Our target is a TIGR00725 family protein, with this sequence: MRISVIGGSTISPDVEETAVDVGRLVAQRGHTLVCGGLGGVMLAACRGAKDAGGQTVGILPGDDHGRANEYVDVAVATGLGHARNALVAMNGDAVVAIDGGNGTLSEIGFSFVFDRPIAGLGTHDVDGIVACETPEDAVRSVEERVDR

We start from this minibinder: SPNKPNFDNPEFQKAFLLALGDFVRMVEIILAEARANGSKVIGELEELLREARDLNAETNAAPGLIDEKHWREFKRLFREFMRLVRQFARELQ

Folding the sequences together gives this model.
């Protein structure tokens, strides 16, 4: 399946490690990673996925697909700026939110608009998000909720 | 149901407002492209933008009153937007 990973562009080493682990697990479990294609959580998750031989898709705010981080396999330019957050949520079967600020809240909002299952790792305390303690629990939580 | 949102949660209300603000901007961008191409969907996109802006103004004026009806309206507006985008895309081919 496709798993969208969302989170902040400026992150601590602990958040970076969490994002790498999520990306690795997404790839190890045979999923495609989808993200905003830039830095912070997005970059760390893409790196983790590539380390495990997975495929990564970056959905970028600008009109230059070359602005994607180095671990994005397929970069998609949108020219939508901040509004591209809708497409990040739309293009996942599920969402894993890691840390994050207001930009992550916008993607969380669109995830609810599209009825996407959301697992959270140290993210906003929103009742619709399943709060998880580990990357393993987060990825398994969204797999189970998508499973039909 | 683990996906049922708590409408009284301020962060959930903020998630609504931030996403709706981004949606309004997305409609504005697509409307500008439709106008530049003389699209048949201009009038419908203008009406959709008005509806999105009205919802945005109403909910920003009273975030604590955001409820299930507001979320349903947002979902409806997004579905209508996607329909119009598909129609516009077909005109270009």

All the structures and effects we discuss come from computation, and none has been measured in an experiment.

## Mutant 1: D22M

We begin with D22M, in the binder's first helix, which is predicted to weaken binding severely. Asp22 lies against the target's His82, Ala83 and Phe110 and forms a hydrogen bond with its Ser106. With methionine, no reliable complex emerges, perhaps because a longer, nonpolar side chain cannot supply that polar interaction. The starting sequence remains our working design.

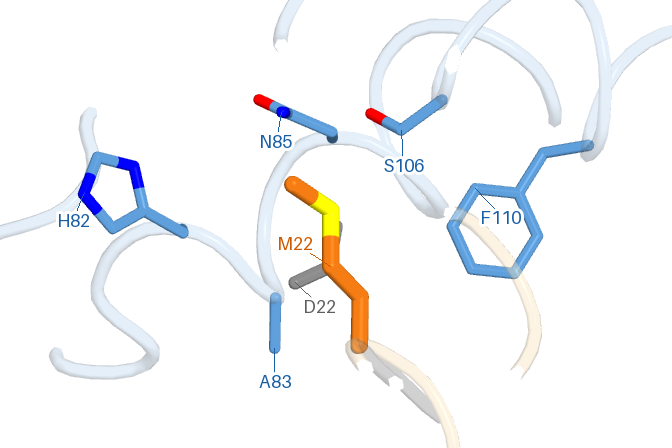
D22M is shown with the old side chain in gray, the new one in orange, and target residues His82, Ala83, Asn85, Ser106 and Phe110 in blue. Only one of the repeated predictions is pictured each time, with dashes for its possible hydrogen bonds; a bond that most other predictions lack is treated as absent in the text.

## Mutant 2: L18P+K75L

With L18P+K75L, predicted affinity is far lower. Leu18, in helix 1, normally rests on the target's Asn102, Leu105 and Ser106, while Lys75, in helix 3, touches target Val113 and forms a salt bridge with Asp115. The mutant cannot be placed with confidence. Proline may distort the helix, and leucine cannot pair with a charge, so either could be responsible. We keep neither.

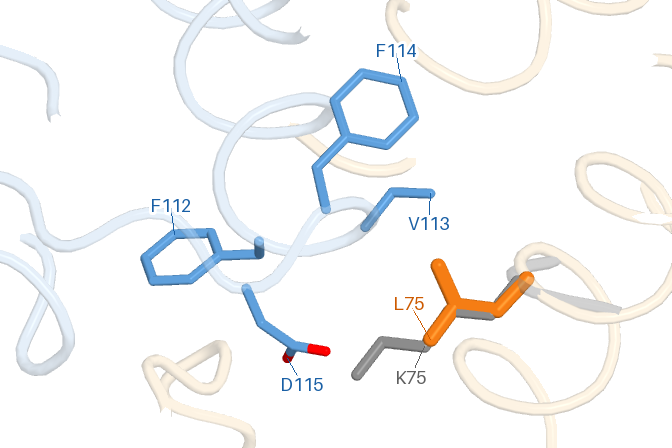
K75L is overlaid on the working design's pose, beside target Phe112, Val113, Phe114 and Asp115.

## Mutant 3: G43K+W71L

G43K+W71L leaves predicted binding about the same. Position 43, in helix 2, makes no lasting target contact with either residue. In helix 3, Trp71 covers the target's Gly109, Phe112 and Val113, whereas leucine only grazes Val113. Meanwhile, binder Ser1 gains a hydrogen bond to target Asp115, and binder Asn3 reaches target Phe112 and the backbone of Arg116. These gains may offset the lost ring. The working design stays as it is.

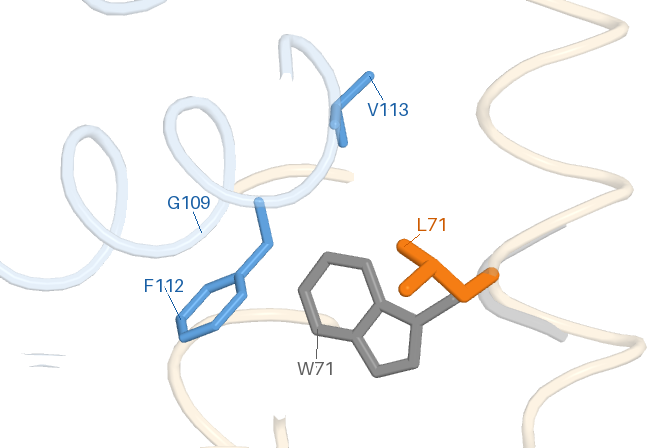
W71L appears with target Gly109, Phe112 and Val113.

## Mutant 4: P2S

Next is P2S, which is expected to make little difference to binding. Position 2 lies in the binder's opening loop, and neither proline nor serine consistently touches the target in this comparison, so there seems to be little to gain or lose. Proline stays.

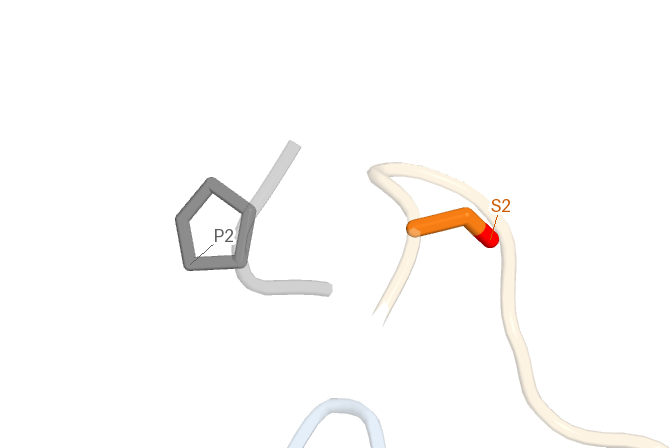
P2S is shown with the old binder overlaid on the new pose and no target residue near enough to draw.

## Mutant 5: A15V+D22N

The A15V+D22N mutant is expected to be a much weaker binder. Both positions are on helix 1, where Ala15 touches target Leu105 and Asp22 hydrogen-bonds to target Ser106. Valine adds bulk and asparagine removes a charge, but we have no dependable complex to inspect, and this pair alone cannot separate their effects. Both are dropped.

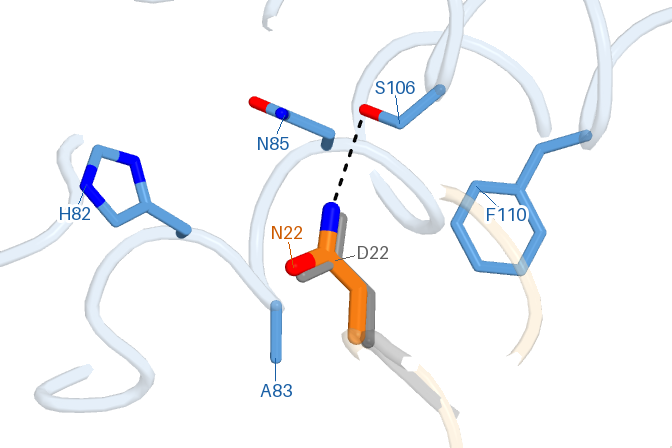
D22N is drawn among target His82, Ala83, Asn85, Ser106 and Phe110.

## Mutant 6: A19D+F23M

A19D+F23M, also in helix 1, is predicted to impair binding greatly. The binder's Ala19 fits against target Gly109 and Phe110, and its Phe23 meets that same Phe110. The mutant finds no convincing placement. Forcing a charge into a tight, nonpolar spot is a plausible cause, though losing the aromatic ring could contribute. We retain the original residues.

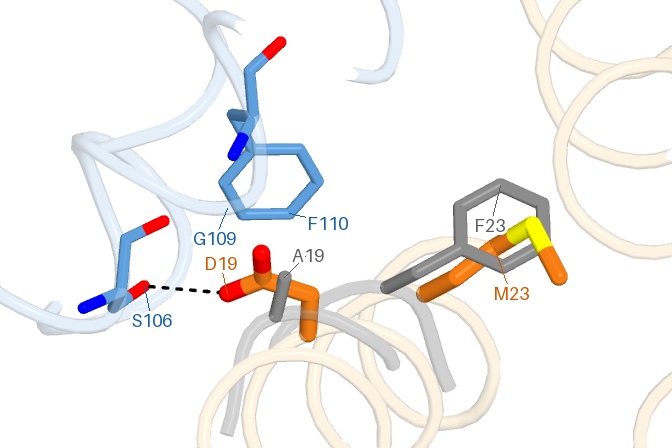
A19D+F23M is shown against target Ser106, Gly109 and Phe110.

## Mutant 7: K75P

Now we try K75P, and the design is predicted to bind far more weakly. Proline cannot reproduce lysine's salt bridge to target Asp115, and it lacks the backbone hydrogen that helps hold a helix together. With no trustworthy complex, we cannot tell whether the lost charge or a disturbed helix 3 matters more. Lys75 remains.

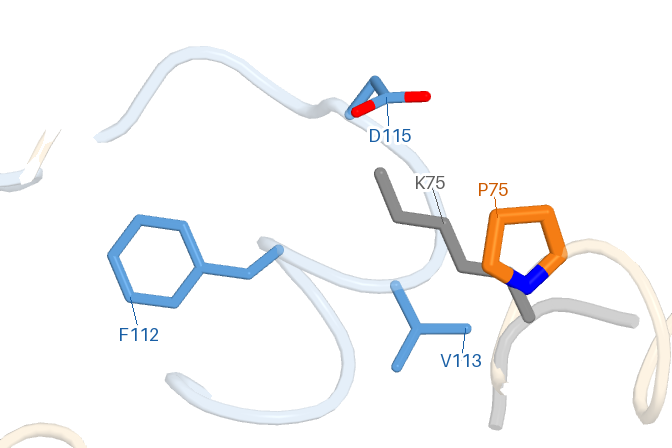
K75P is superimposed on the working design's pose, near target Phe112, Val113 and Asp115.

## Mutant 8: W71L+F81H

W71L+F81H, both in helix 3, is predicted to improve binding. Leu71 only brushes target Phe112 and Val113, where tryptophan sat firmly. Binder Asn3 again settles on Phe112 and hydrogen-bonds to the target's Arg116 backbone, and binder Glu11 gains contact with target Asp125. The smaller leucine may make room for the opening loop.

Neither phenylalanine nor histidine at position 81 steadily touches the target. Since W71L was neutral alongside G43K, His81 may help indirectly, but neither substitution is tested alone. Both enter the working design.

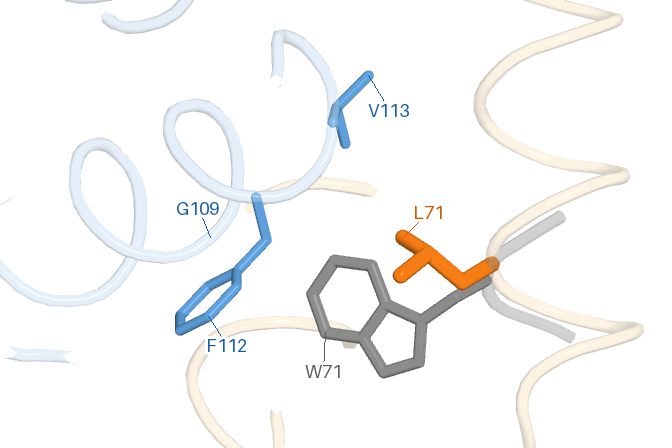
W71L is seen beside target Gly109, Phe112 and Val113.

## Mutant 9: A15V+F74L

For A15V+F74L, predicted affinity is lower than for our new working design. Val15 keeps alanine's contact with target Leu105 and also reaches Ile108, Gly109 and Val126. Yet binder Lys14 and Leu18 both lose hold of target Asn102, as though the added bulk nudges helix 1 aside. In helix 3, Leu74 retains target Val113 but loses phenylalanine's contact with Phe110. Either change could carry the cost, and we take neither forward.

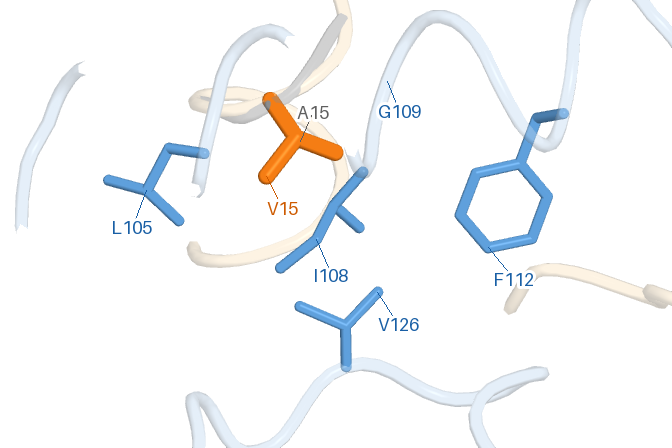
A15V is surrounded by target Leu105, Ile108, Gly109, Phe112 and Val126.

## Mutant 10: E11K+K75N

E11K+K75N is predicted to weaken binding. Glu11, early in helix 1, hydrogen-bonds to target His124 and lies along Asp125 and Val126, a loop that lysine merely skims. Asn75 trades the salt bridge with target Asp115 for a hydrogen bond to the Val113 backbone. Binder Phe12 also loses target Val126. New contacts from binder Met26 and Met82, to target Leu80 and Met90 respectively, apparently do not compensate. We keep Glu11 and Lys75.

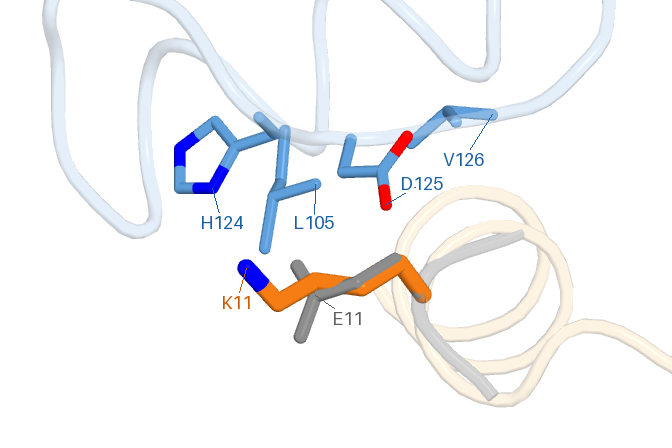
E11K is shown near target Leu105, His124, Asp125 and Val126.

## Mutant 11: E73R+F78W

With E73R+F78W, the design is predicted to bind more tightly. Both sit in helix 3, where position 73 has no steady target contact before or after. Trp78 occupies the same patch as phenylalanine, formed by target Ala86, Met90, Phe110 and Phe114, while binder Glu11 slips off target Val126. The larger ring may fill that hydrophobic patch more fully, but the charge reversal at 73 could also matter. We carry both forward.

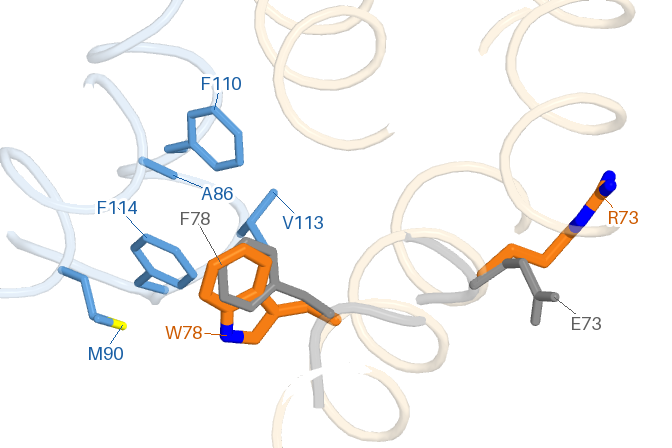
E73R+F78W appears with target Ala86, Met90, Phe110, Val113 and Phe114.

## Mutant 12: N3W+E11H

Predicted affinity is much lower for N3W+E11H. In the opening loop, Trp3 lies against target Phe112, Arg116 and Pro117 but gives up asparagine's hydrogen bond to the Arg116 backbone. Binder His11 still touches target Asp125 but loses glutamate's hydrogen bond to His124. This suggests that packing alone is a poor replacement for these polar links, although we cannot apportion the loss. Neither substitution is kept.

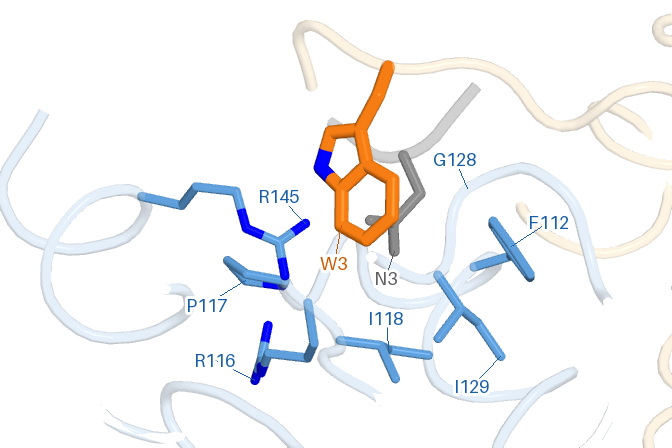
N3W is drawn with nearby target residues, including Phe112, Arg116 and Pro117.

## Mutant 13: D22N

D22N on its own is predicted to impair binding sharply. Asparagine preserves aspartate's contacts with target His82, Ala83 and Phe110, and the hydrogen bond to Ser106. It loses a hydrogen bond that Asp22 makes to target Asn85 in the current working design, and gains one to the His82 backbone. Binder Trp78 also loses target Phe110.

Notice how similar the two side chains are in shape. Together with the methionine result, this suggests that the site favors the charged carboxylate itself. Asp22 stays.

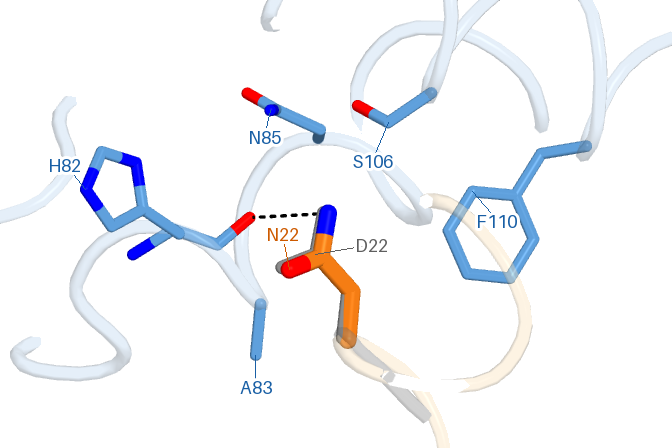
D22N is shown amid target His82, Ala83, Asn85, Ser106 and Phe110.

## Mutant 14: D22N+W78F

D22N+W78F is expected to give a far weaker binder. Phe78 touches the same hydrophobic target patch as tryptophan, while Asn22 keeps the hydrogen bond to target Ser106 and again lacks the one to Asn85. Restoring the smaller ring does not rescue D22N, which is enough by itself to cause a large predicted loss. We set both aside.

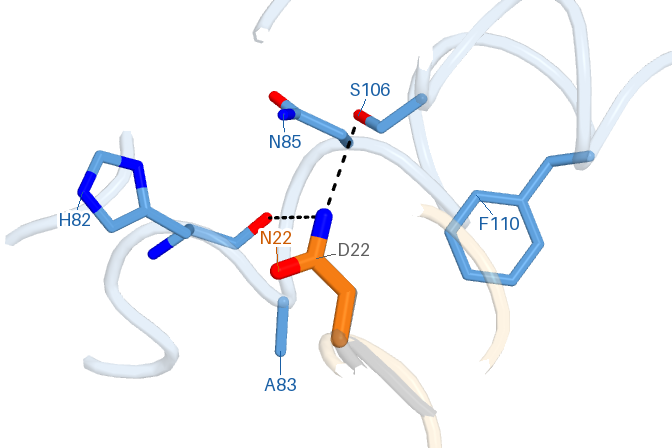
D22N is viewed with target His82, Ala83, Asn85, Ser106 and Phe110.

## Mutant 15: F23E+I29V

The F23E+I29V mutant is predicted to bind much more weakly. Along helix 1, Phe23 rests on target Phe110 and Ile29 on target Leu80, and their replacements hardly reach those partners. Binder Trp78 shifts from target Ala86 and Phe110 toward Val113, while binder Met26 takes up the vacated contacts. A charge beside a hydrophobic surface and a shortened side chain could both unsettle the packing. The working design is unchanged.

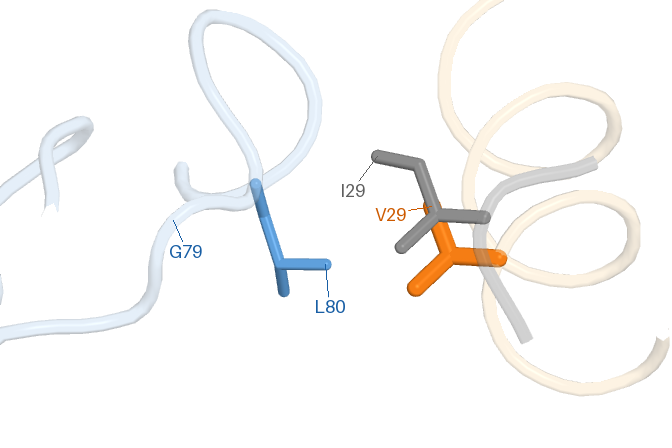
I29V sits beside target Gly79 and Leu80.

## Mutant 16: A52V

A52V is predicted to strengthen binding. Position 52 is in helix 2, and neither alanine nor valine makes sustained contact with the target. Elsewhere, binder Phe23 loses its contact with target Phe110, so the contacts do not explain the gain. Valine might adjust how the binder's own helices fit together, but that is conjecture. We adopt it.

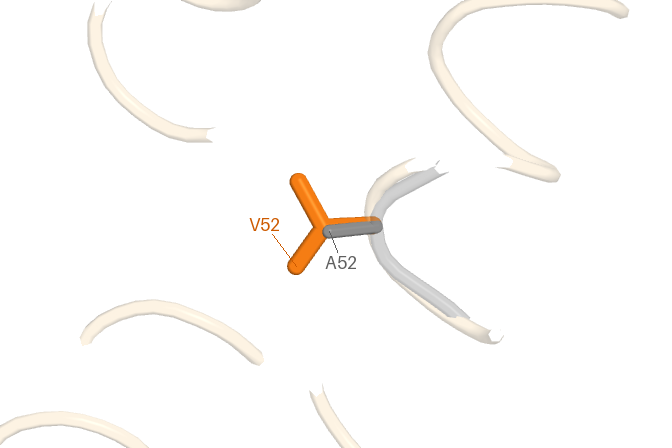
A52V is shown with no target residue close enough to draw.

## What this target wants

Our best design carries A52V+W71L+E73R+F78W+F81H. Its interface is modelled with confidence, and its predicted affinity is far higher than that of the starting binder.

Here is its sequence: SPNKPNFDNPEFQKAFLLALGDFVRMVEIILAEARANGSKVIGELEELLREVRDLNAETNAAPGLIDEKHLRRFKRLWREHMRLVRQFARELQ

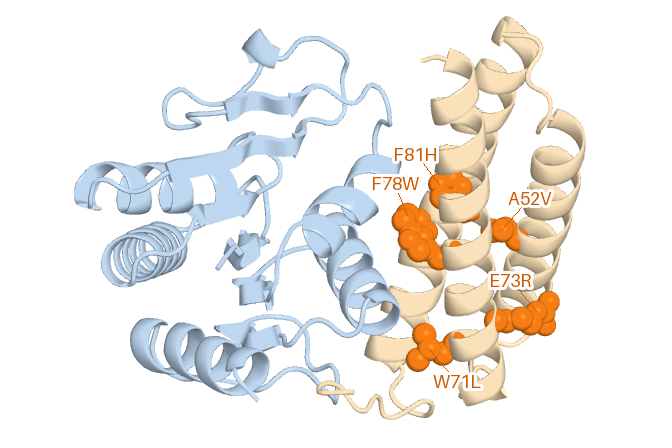
The whole final complex shows the target in pale blue, the binder in pale orange, and side chains that differ from the start as orange spheres.

The predictions favor a binder that lays two helices over the target's largely hydrophobic stretch from Leu105 to Phe114. On helix 1, that means nonpolar Phe12 and Leu18, small alanines at 15 and 19, and Met26 and Ile29 reaching target Ala83 and Leu80. On helix 3, it means aromatic Phe74 and Trp78 around target Phe110, while leucine suffices at 71. Positions without direct contact deserve attention too, as Val52 shows.

Among the polar anchors, the clearest preference is for binder Asp22 beside target Ser106, where even asparagine is a poor substitute. The favored designs also pair binder Glu11 with target His124, binder Lys75 with target Asp115, and binder Asn3 with the target's Arg116 backbone, though that evidence rests on paired substitutions or proline.

Above all, the predictions argue against removing the carboxylate at 22 or putting proline into the contacting helices. More tentatively, they disfavor extra bulk at 15, acidic residues at 19 or 23, and trading the peripheral hydrogen bonds for packing alone.